Designing a nanobody against a LytR/AlgR family response regulator

The target is a DNA-binding response regulator of the LytR/AlgR family from Actinomycetes, possibly a single domain of it. The binding site combines helices, loops and a short stretch of strand, with acidic, basic and hydrophobic patches.

Target sequence: MASKTVLREDALGSTRRVVGIKGERQVLFDIAEVIVAEAVGRTVWLRTDLGRFRCAIDGIDNIDDKYAECGFVRVHRSYLVNLSRVREVERKDGGELELTVENYGGVVPVSRRRAKFVTESLGL

Starting nanobody: QVQLVESGGGLVQAGGSLRLSCAASGSKLSRYLVGWYRQAPGKQRELVAAINILGIIKYADSVKGRFTLSRDNAKNTVYLQMNSLKPEDTAVYYCNVYYDDDYWGQGTQVTVSS

In silico complex, binder last:
Amino acid sequence: MASKTVLREDALGSTRRVVGIKGERQVLFDIAEVIVAEAVGRTVWLRTDLGRFRCAIDGIDNIDDKYAECGFVRVHRSYLVNLSRVREVERKDGGELELTVENYGGVVPVSRRRAKFVTESLGL
Amino acid sequence: QVQLVESGGGLVQAGGSLRLSCAASGSKLSRYLVGWYRQAPGKQRELVAAINILGIIKYADSVKGRFTLSRDNAKNTVYLQMNSLKPEDTAVYYCNVYYDDDYWGQGTQVTVSS
Repeated sequence: MASKTVLREDALGSTRRVVGIKGERQVLFDIAEVIVAEAVGRTVWLRTDLGRFRCAIDGIDNIDDKYAECGFVRVHRSYLVNLSRVREVERKDGGELELTVENYGGVVPVSRRRAKFVTESLGL
Repeated sequence: QVQLVESGGGLVQAGGSLRLSCAASGSKLSRYLVGWYRQAPGKQRELVAAINILGIIKYADSVKGRFTLSRDNAKNTVYLQMNSLKPEDTAVYYCNVYYDDDYWGQGTQVTVSS
């Protein structure tokens, strides 16, 4: 299949960039470096290999809309996940899923409505 | 909201080739699970080939090695290159996209004669 390296090399400008904030630091990430985005109210928290940062963009819908490509996917009303970092998928009663994600340290829920999209996007 | 326009079908002799195209408008294909399906008379619609948002492609066993799916995101178009066609490949071929619901094209007829 086409290499993911080629797709990353073709990543364009600011549309693939997201700013994370920790104290006085502002860190410019490529969206591929974000493992999970979690909404707490309007605030979105980015989990990266470099730790946890507040997203400069509020509202998980805004982030979902801006970064819809390249495997960063809305799986639950409160979660976006980098699907390339998913290690395990567990099916739950009622059609929901739980994801184990590299370097996240917990599980990420997938709502029933999103389960088909997620499983097929993972090739399962 | 998304609209799909299929093209490239037709009549071809066994062993020949055709290239199907599915051009999307109203939304970007890169957000969708995208697939080609086919339906022969009296049979159920079956998956032929699909590509997911990570670019992973899967094929039905009956077409593996003969058909190649590709996606051109700049043209918002997905293609199905069909080589070594057999009479049993005769069917109406449909483009499908899925995000929260299925959207289907109108279909394009492929007829492979002996």

Numbering is sequential along each chain and follows no antibody scheme. All structures and effects on binding are computed rather than measured.

At the start, the binder's CDR1 loop forms salt bridges with target D64 and E69, CDR2 meets target L83, E120 and S121, and CDR3 pairs with target R113, R114 and K116. All three loops touch target F117. Each mutant is made from, and compared with, the best design so far, called the incumbent.

Up, down, or flat: where does binding go after Y98N/D102E?

Prediction: Far down. In CDR3, Y98 rests against target K116 and F117, and D102 pairs with that lysine. The mutant cannot be placed reliably on the target. Glutamate keeps the charge, so losing the aromatic ring is the likelier cause, though neither mutation is tested alone.

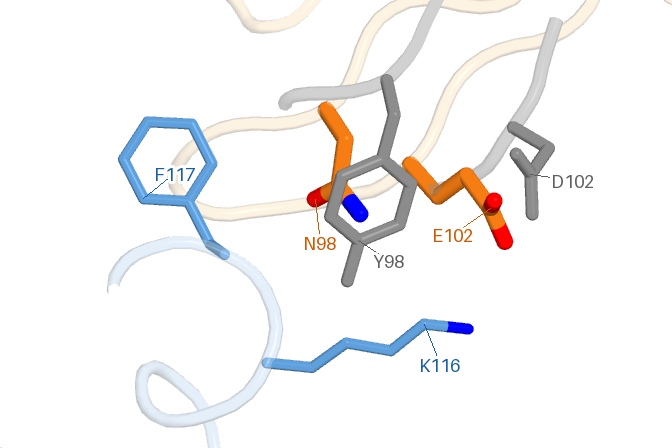
Y98N/D102E beside target K116 and F117, with old side chains gray, new ones orange and target residues blue. Throughout, dashed lines are the polar contacts of just the one model drawn; the description keeps to bonds found in a majority of the models.

How does R31S/I57M change affinity for the target?

Prediction: It probably lowers it. R31 in CDR1 forms a salt bridge with target D64 and leans on A68. A short, neutral serine only grazes the surface, and binder S30 also loses its packing against target E69. Position 57 in CDR2 makes no lasting contact either way, which points to the missing arginine.

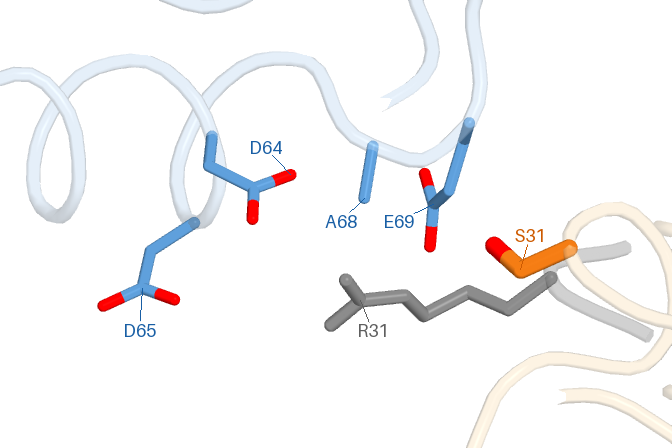
R31S near target D64, D65, A68 and E69.

Is the L33S/Y99G mutant predicted to bind more strongly?

Prediction: No, it appears to bind far more weakly. L33 in CDR1 sits against target F117, E120 and S121, while Y99 in CDR3 covers target R114 and F117. No convincing complex emerges, plausibly because both replacements strip away nonpolar surface around the target's phenylalanine.

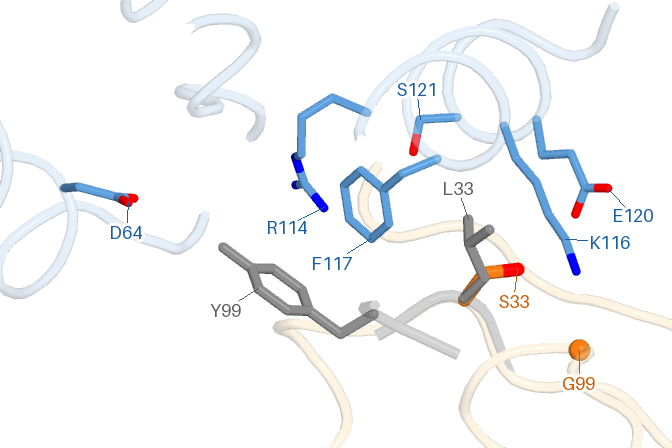
L33S/Y99G laid onto the incumbent's pose, near target R114, F117, E120 and S121.

Is I57V/Y98Q tolerated without loss of affinity?

Prediction: No, much affinity is lost. The mutant's placement is uncertain. Since binder I57 has no steady partner, suspicion falls on position 98, where a flexible, polar glutamine is a poor stand-in for a ring lying against target K116 and F117.

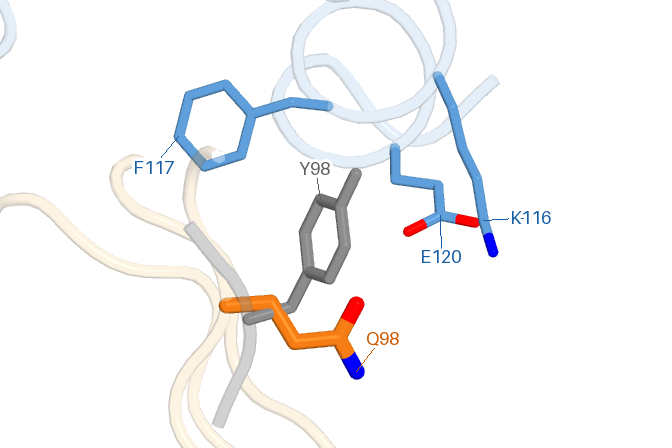
Y98Q beside target K116, F117 and E120.

Could I57V/D100Y give the binder a tighter hold?

Prediction: No, the hold stays similar. In CDR3, position 100 trades salt bridges with target R113 and R114 for a hydrogen bond to D64 and packing against R74 and R114. Binder Y99 gains a hydrogen bond to the target's R74 backbone, while binder Y98 loses its packing on target K116. Position 57 stays uninvolved. Gains and losses seem to cancel, and the starting design remains the incumbent.

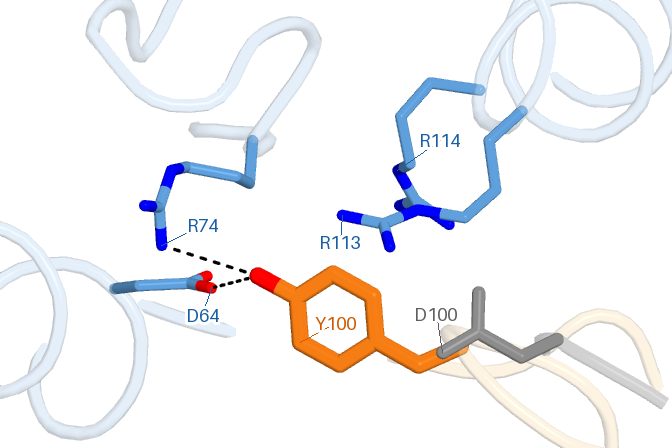
D100Y among target D64, R74, R113 and R114.

Does binding go up, go down, or stay flat after R31L/N52D?

Prediction: Sharply down. Leucine cannot keep R31's salt bridge with target D64. N52 in CDR2 hydrogen-bonds to the backbone of target E120 and S121, and aspartate would replace its donor group with a negative charge near that glutamate. Either could be costly, but there is no dependable model of the complex to tell.

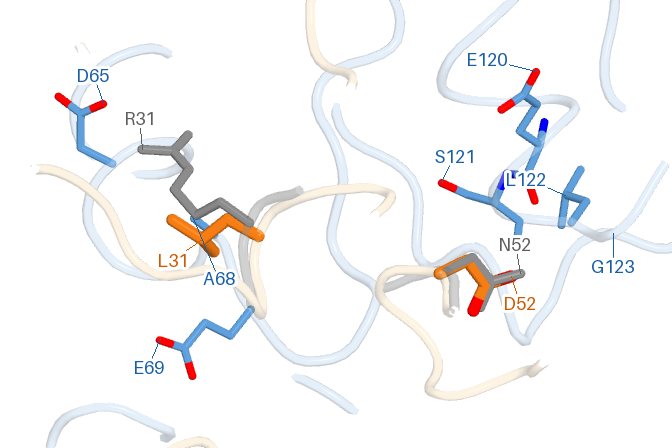
R31L/N52D laid onto the incumbent's pose, near target A68, E69, E120 and S121.

What does S30R/N52F do to affinity?

Prediction: It probably lowers it greatly. S30 in CDR1 touches target E69, which an arginine could in principle pair with, yet the mutant finds no clear binding position. A bulky phenylalanine cannot reproduce N52's side-chain hydrogen bonding and may be responsible, although the arginine is not ruled out.

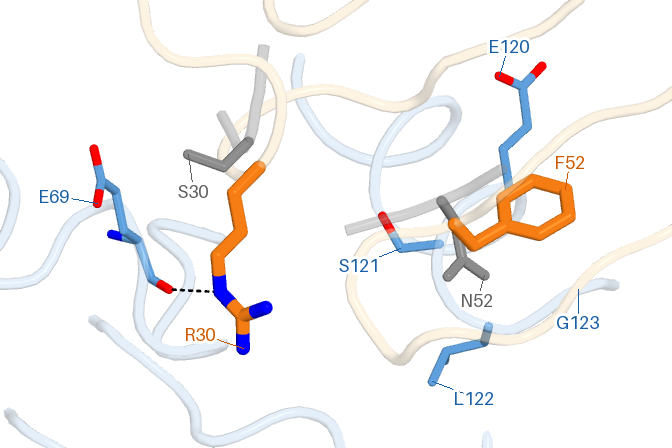
S30R/N52F with target E69 and E120 through G123.

Should the L33I/Y98F mutant bind the target more strongly?

Prediction: Yes, it appears to. I33 keeps contact with target F117 and E120 but lets go of S121, and F98 lies against target K116 and F117 as the tyrosine did. Both preserve hydrophobic bulk, though the contacts do not explain the gain. This mutant becomes the incumbent.

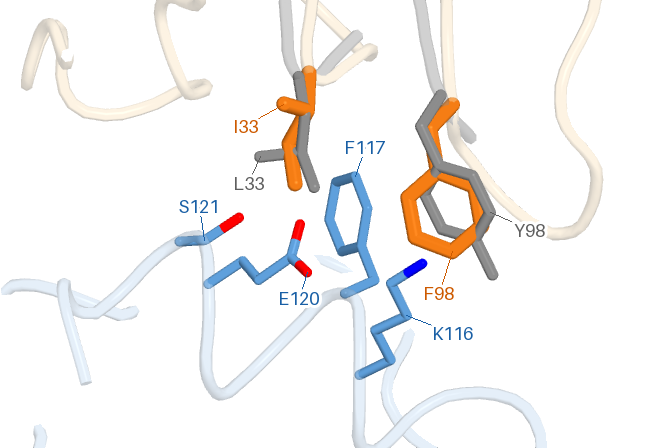
L33I/Y98F beside target K116, F117, E120 and S121.

Can the binder take S30D/F98Y without losing affinity?

Prediction: Yes, with affinity about unchanged. D30 still touches target E69 despite their like charges, and the restored tyrosine keeps the same partners. This hints that the ring at 98 matters more than its hydroxyl. Neither mutation is kept.

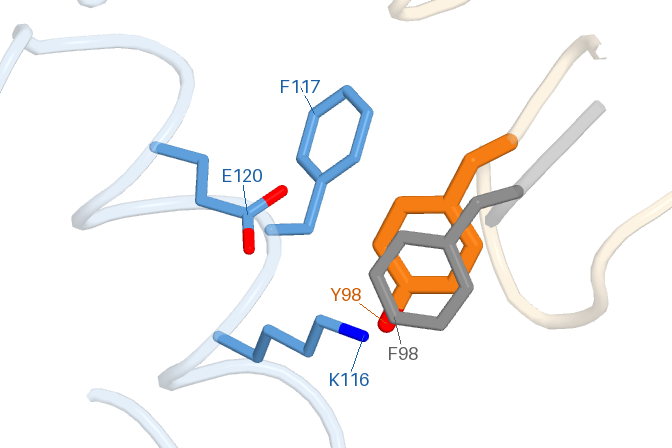
F98Y beside target K116, F117 and E120.

Could L54Q/D100E tighten the hold on the target?

Prediction: No, the hold loosens. In CDR2, position 54 exchanges hydrophobic contact with target L83 for a hydrogen bond to the S121 backbone. The longer acid at 100 keeps its salt bridge with target R113 but loses the one with R114. Either exchange could account for the decline.

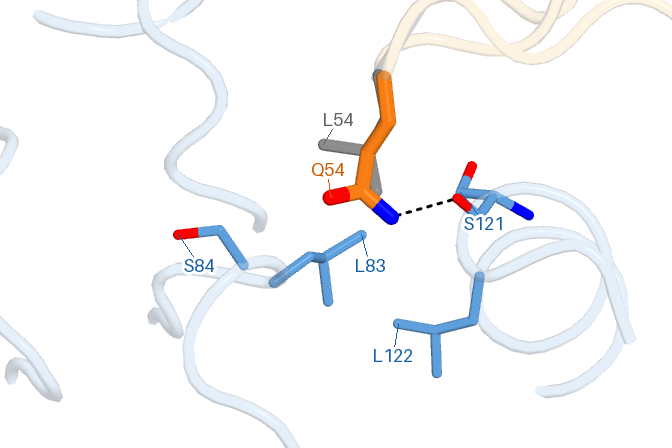
L54Q near target L83, S84, S121 and L122.

Up, down, or flat: how does binding respond to Y32T/Y99D?

Prediction: Flat. Position 32 in CDR1 only brushes target F117 before and after. D99 gives up the tyrosine's packing but forms a salt bridge with target R114, which may compensate. Binder K28 also loses packing against target E69. The incumbent stays.

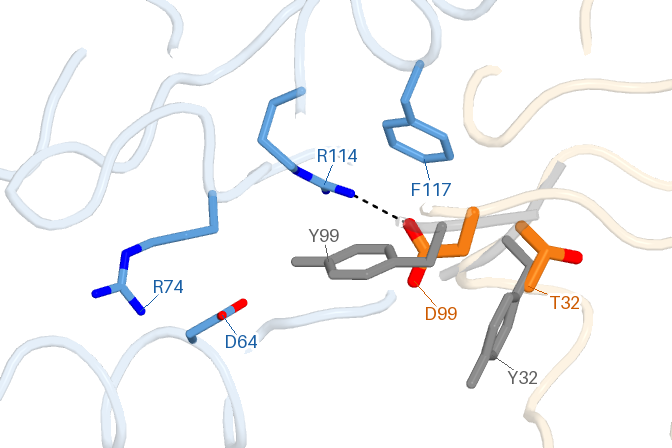
Y32T/Y99D with target D64, R74, R114 and F117.

How does I33S/Y99G change affinity?

Prediction: It probably lowers it steeply. As with the same replacements earlier, two side chains that cover target F117 disappear and no credible complex results. Since aspartate is accepted at 99, losing that ring seems an incomplete explanation. Serine at 33, glycine's flexibility and lack of a side chain, or both may be to blame.

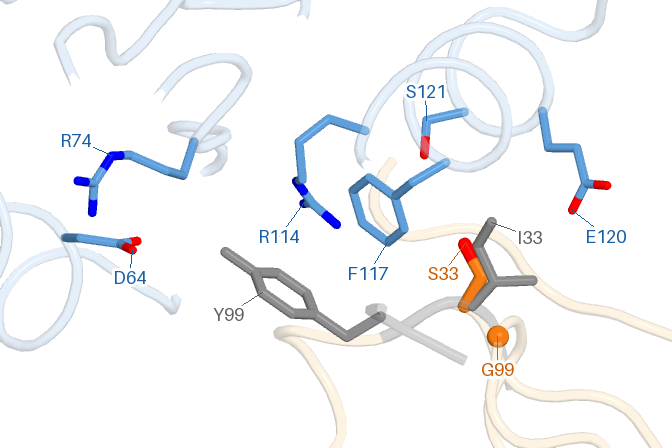
I33S/Y99G laid onto the incumbent's pose, near target R114, F117 and E120.

Is the I53V/D102S mutant expected to bind more strongly?

Prediction: Yes, it appears stronger. I53 in CDR2 touches target V73, L83, F117 and S121. The smaller valine keeps F117 and settles against target G71, forming a hydrogen bond between the two backbones. Binder S30 and R31 add hydrogen bonds to the target backbone, the first at C70 and the second at D64 and A68, although binder K28 loses packing on target E69.

D102 has no steady contact in the incumbent, nor does its replacement. Valine may therefore let the loops sit closer, but its effect is not isolated. Both mutations are carried forward.

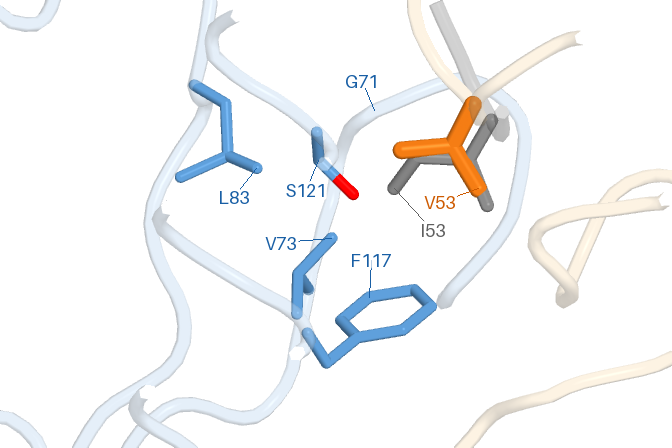
I53V among target G71, V73, L83, F117 and S121.

Might S30P/D100S give a tighter hold?

Prediction: No, a looser one. Proline, which lacks a backbone NH and a hydroxyl, loses S30's hydrogen bonds with target E69 and C70. Binder R31 and V53 also shed contacts along that target loop. S100 offers only a hydrogen bond to target R114 in place of salt bridges with both arginines, so each mutation may contribute.

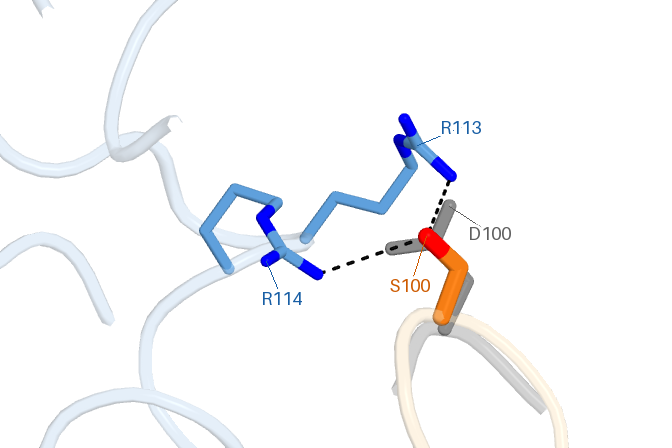
D100S beside target R113 and R114.

Is binding up, down, or flat after Y32N/L54Y?

Prediction: Far down. The mutant has no trustworthy bound arrangement. Y32 hardly reaches the target, whereas L54 nestles against target L83 and S84, where tyrosine may be too large. An effect of N32 on loop shape is also possible.

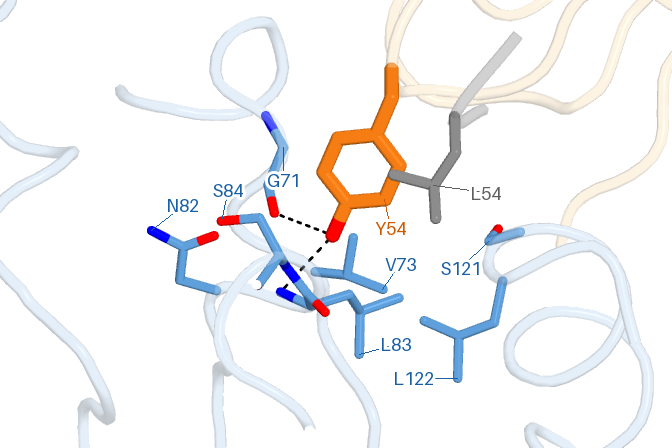
L54Y near target G71, V73, L83, S84 and S121.

Is L54I/F98G tolerated with affinity intact?

Prediction: No, the loss is large. Glycine removes the ring that meets target K116 and F117, and the binding position again becomes uncertain. That fits the earlier ring losses at 98, though isoleucine's different branching could also disturb the contact with target L83.

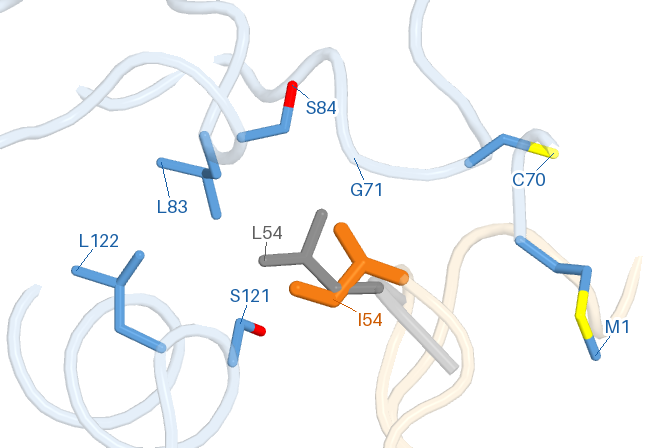
L54I laid onto the incumbent's pose, near target G71, L83, S84 and L122.

The best design overall carries L33I/I53V/Y98F/D102S. It is predicted to bind far better than the start, with a confidently modelled interface.

Final nanobody: QVQLVESGGGLVQAGGSLRLSCAASGSKLSRYIVGWYRQAPGKQRELVAAINVLGIIKYADSVKGRFTLSRDNAKNTVYLQMNSLKPEDTAVYYCNVFYDDSYWGQGTQVTVSS

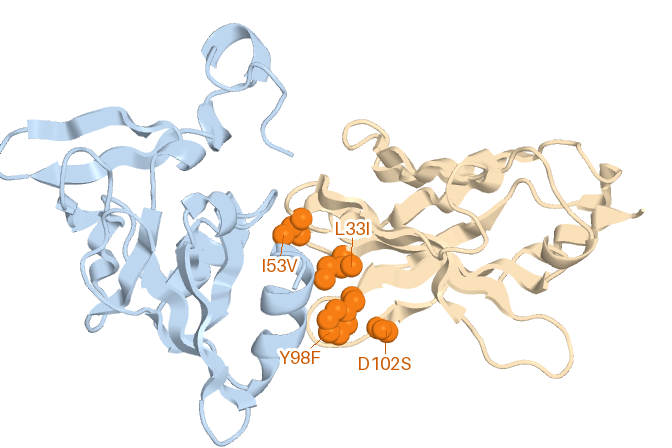
The final complex, with the target pale blue, the binder pale orange and side chains that differ from the start as orange spheres.

The predictions favor a hydrophobic center around target F117, supplied by the binder's isoleucine at 33, a compact valine at 53 and an aromatic ring at 98, with leucine at 54 against target L83. Around it they favor complementary charges: binder K28 and R31 facing target E69 and D64, and binder D100 facing target R113 and R114. Small polar residues, S30 and N52, tie the binder to the target's backbone.

Binder positions 99 and 100 appear to allow alternatives that make new contacts, such as aspartate and tyrosine respectively. The changes to avoid, bearing in mind that all come from paired mutations, are removing the ring at 98, combining serine at 33 with glycine at 99, replacing R31 or N52, putting glutamine or tyrosine at 54, placing proline at 30, and using glutamate or serine at 100.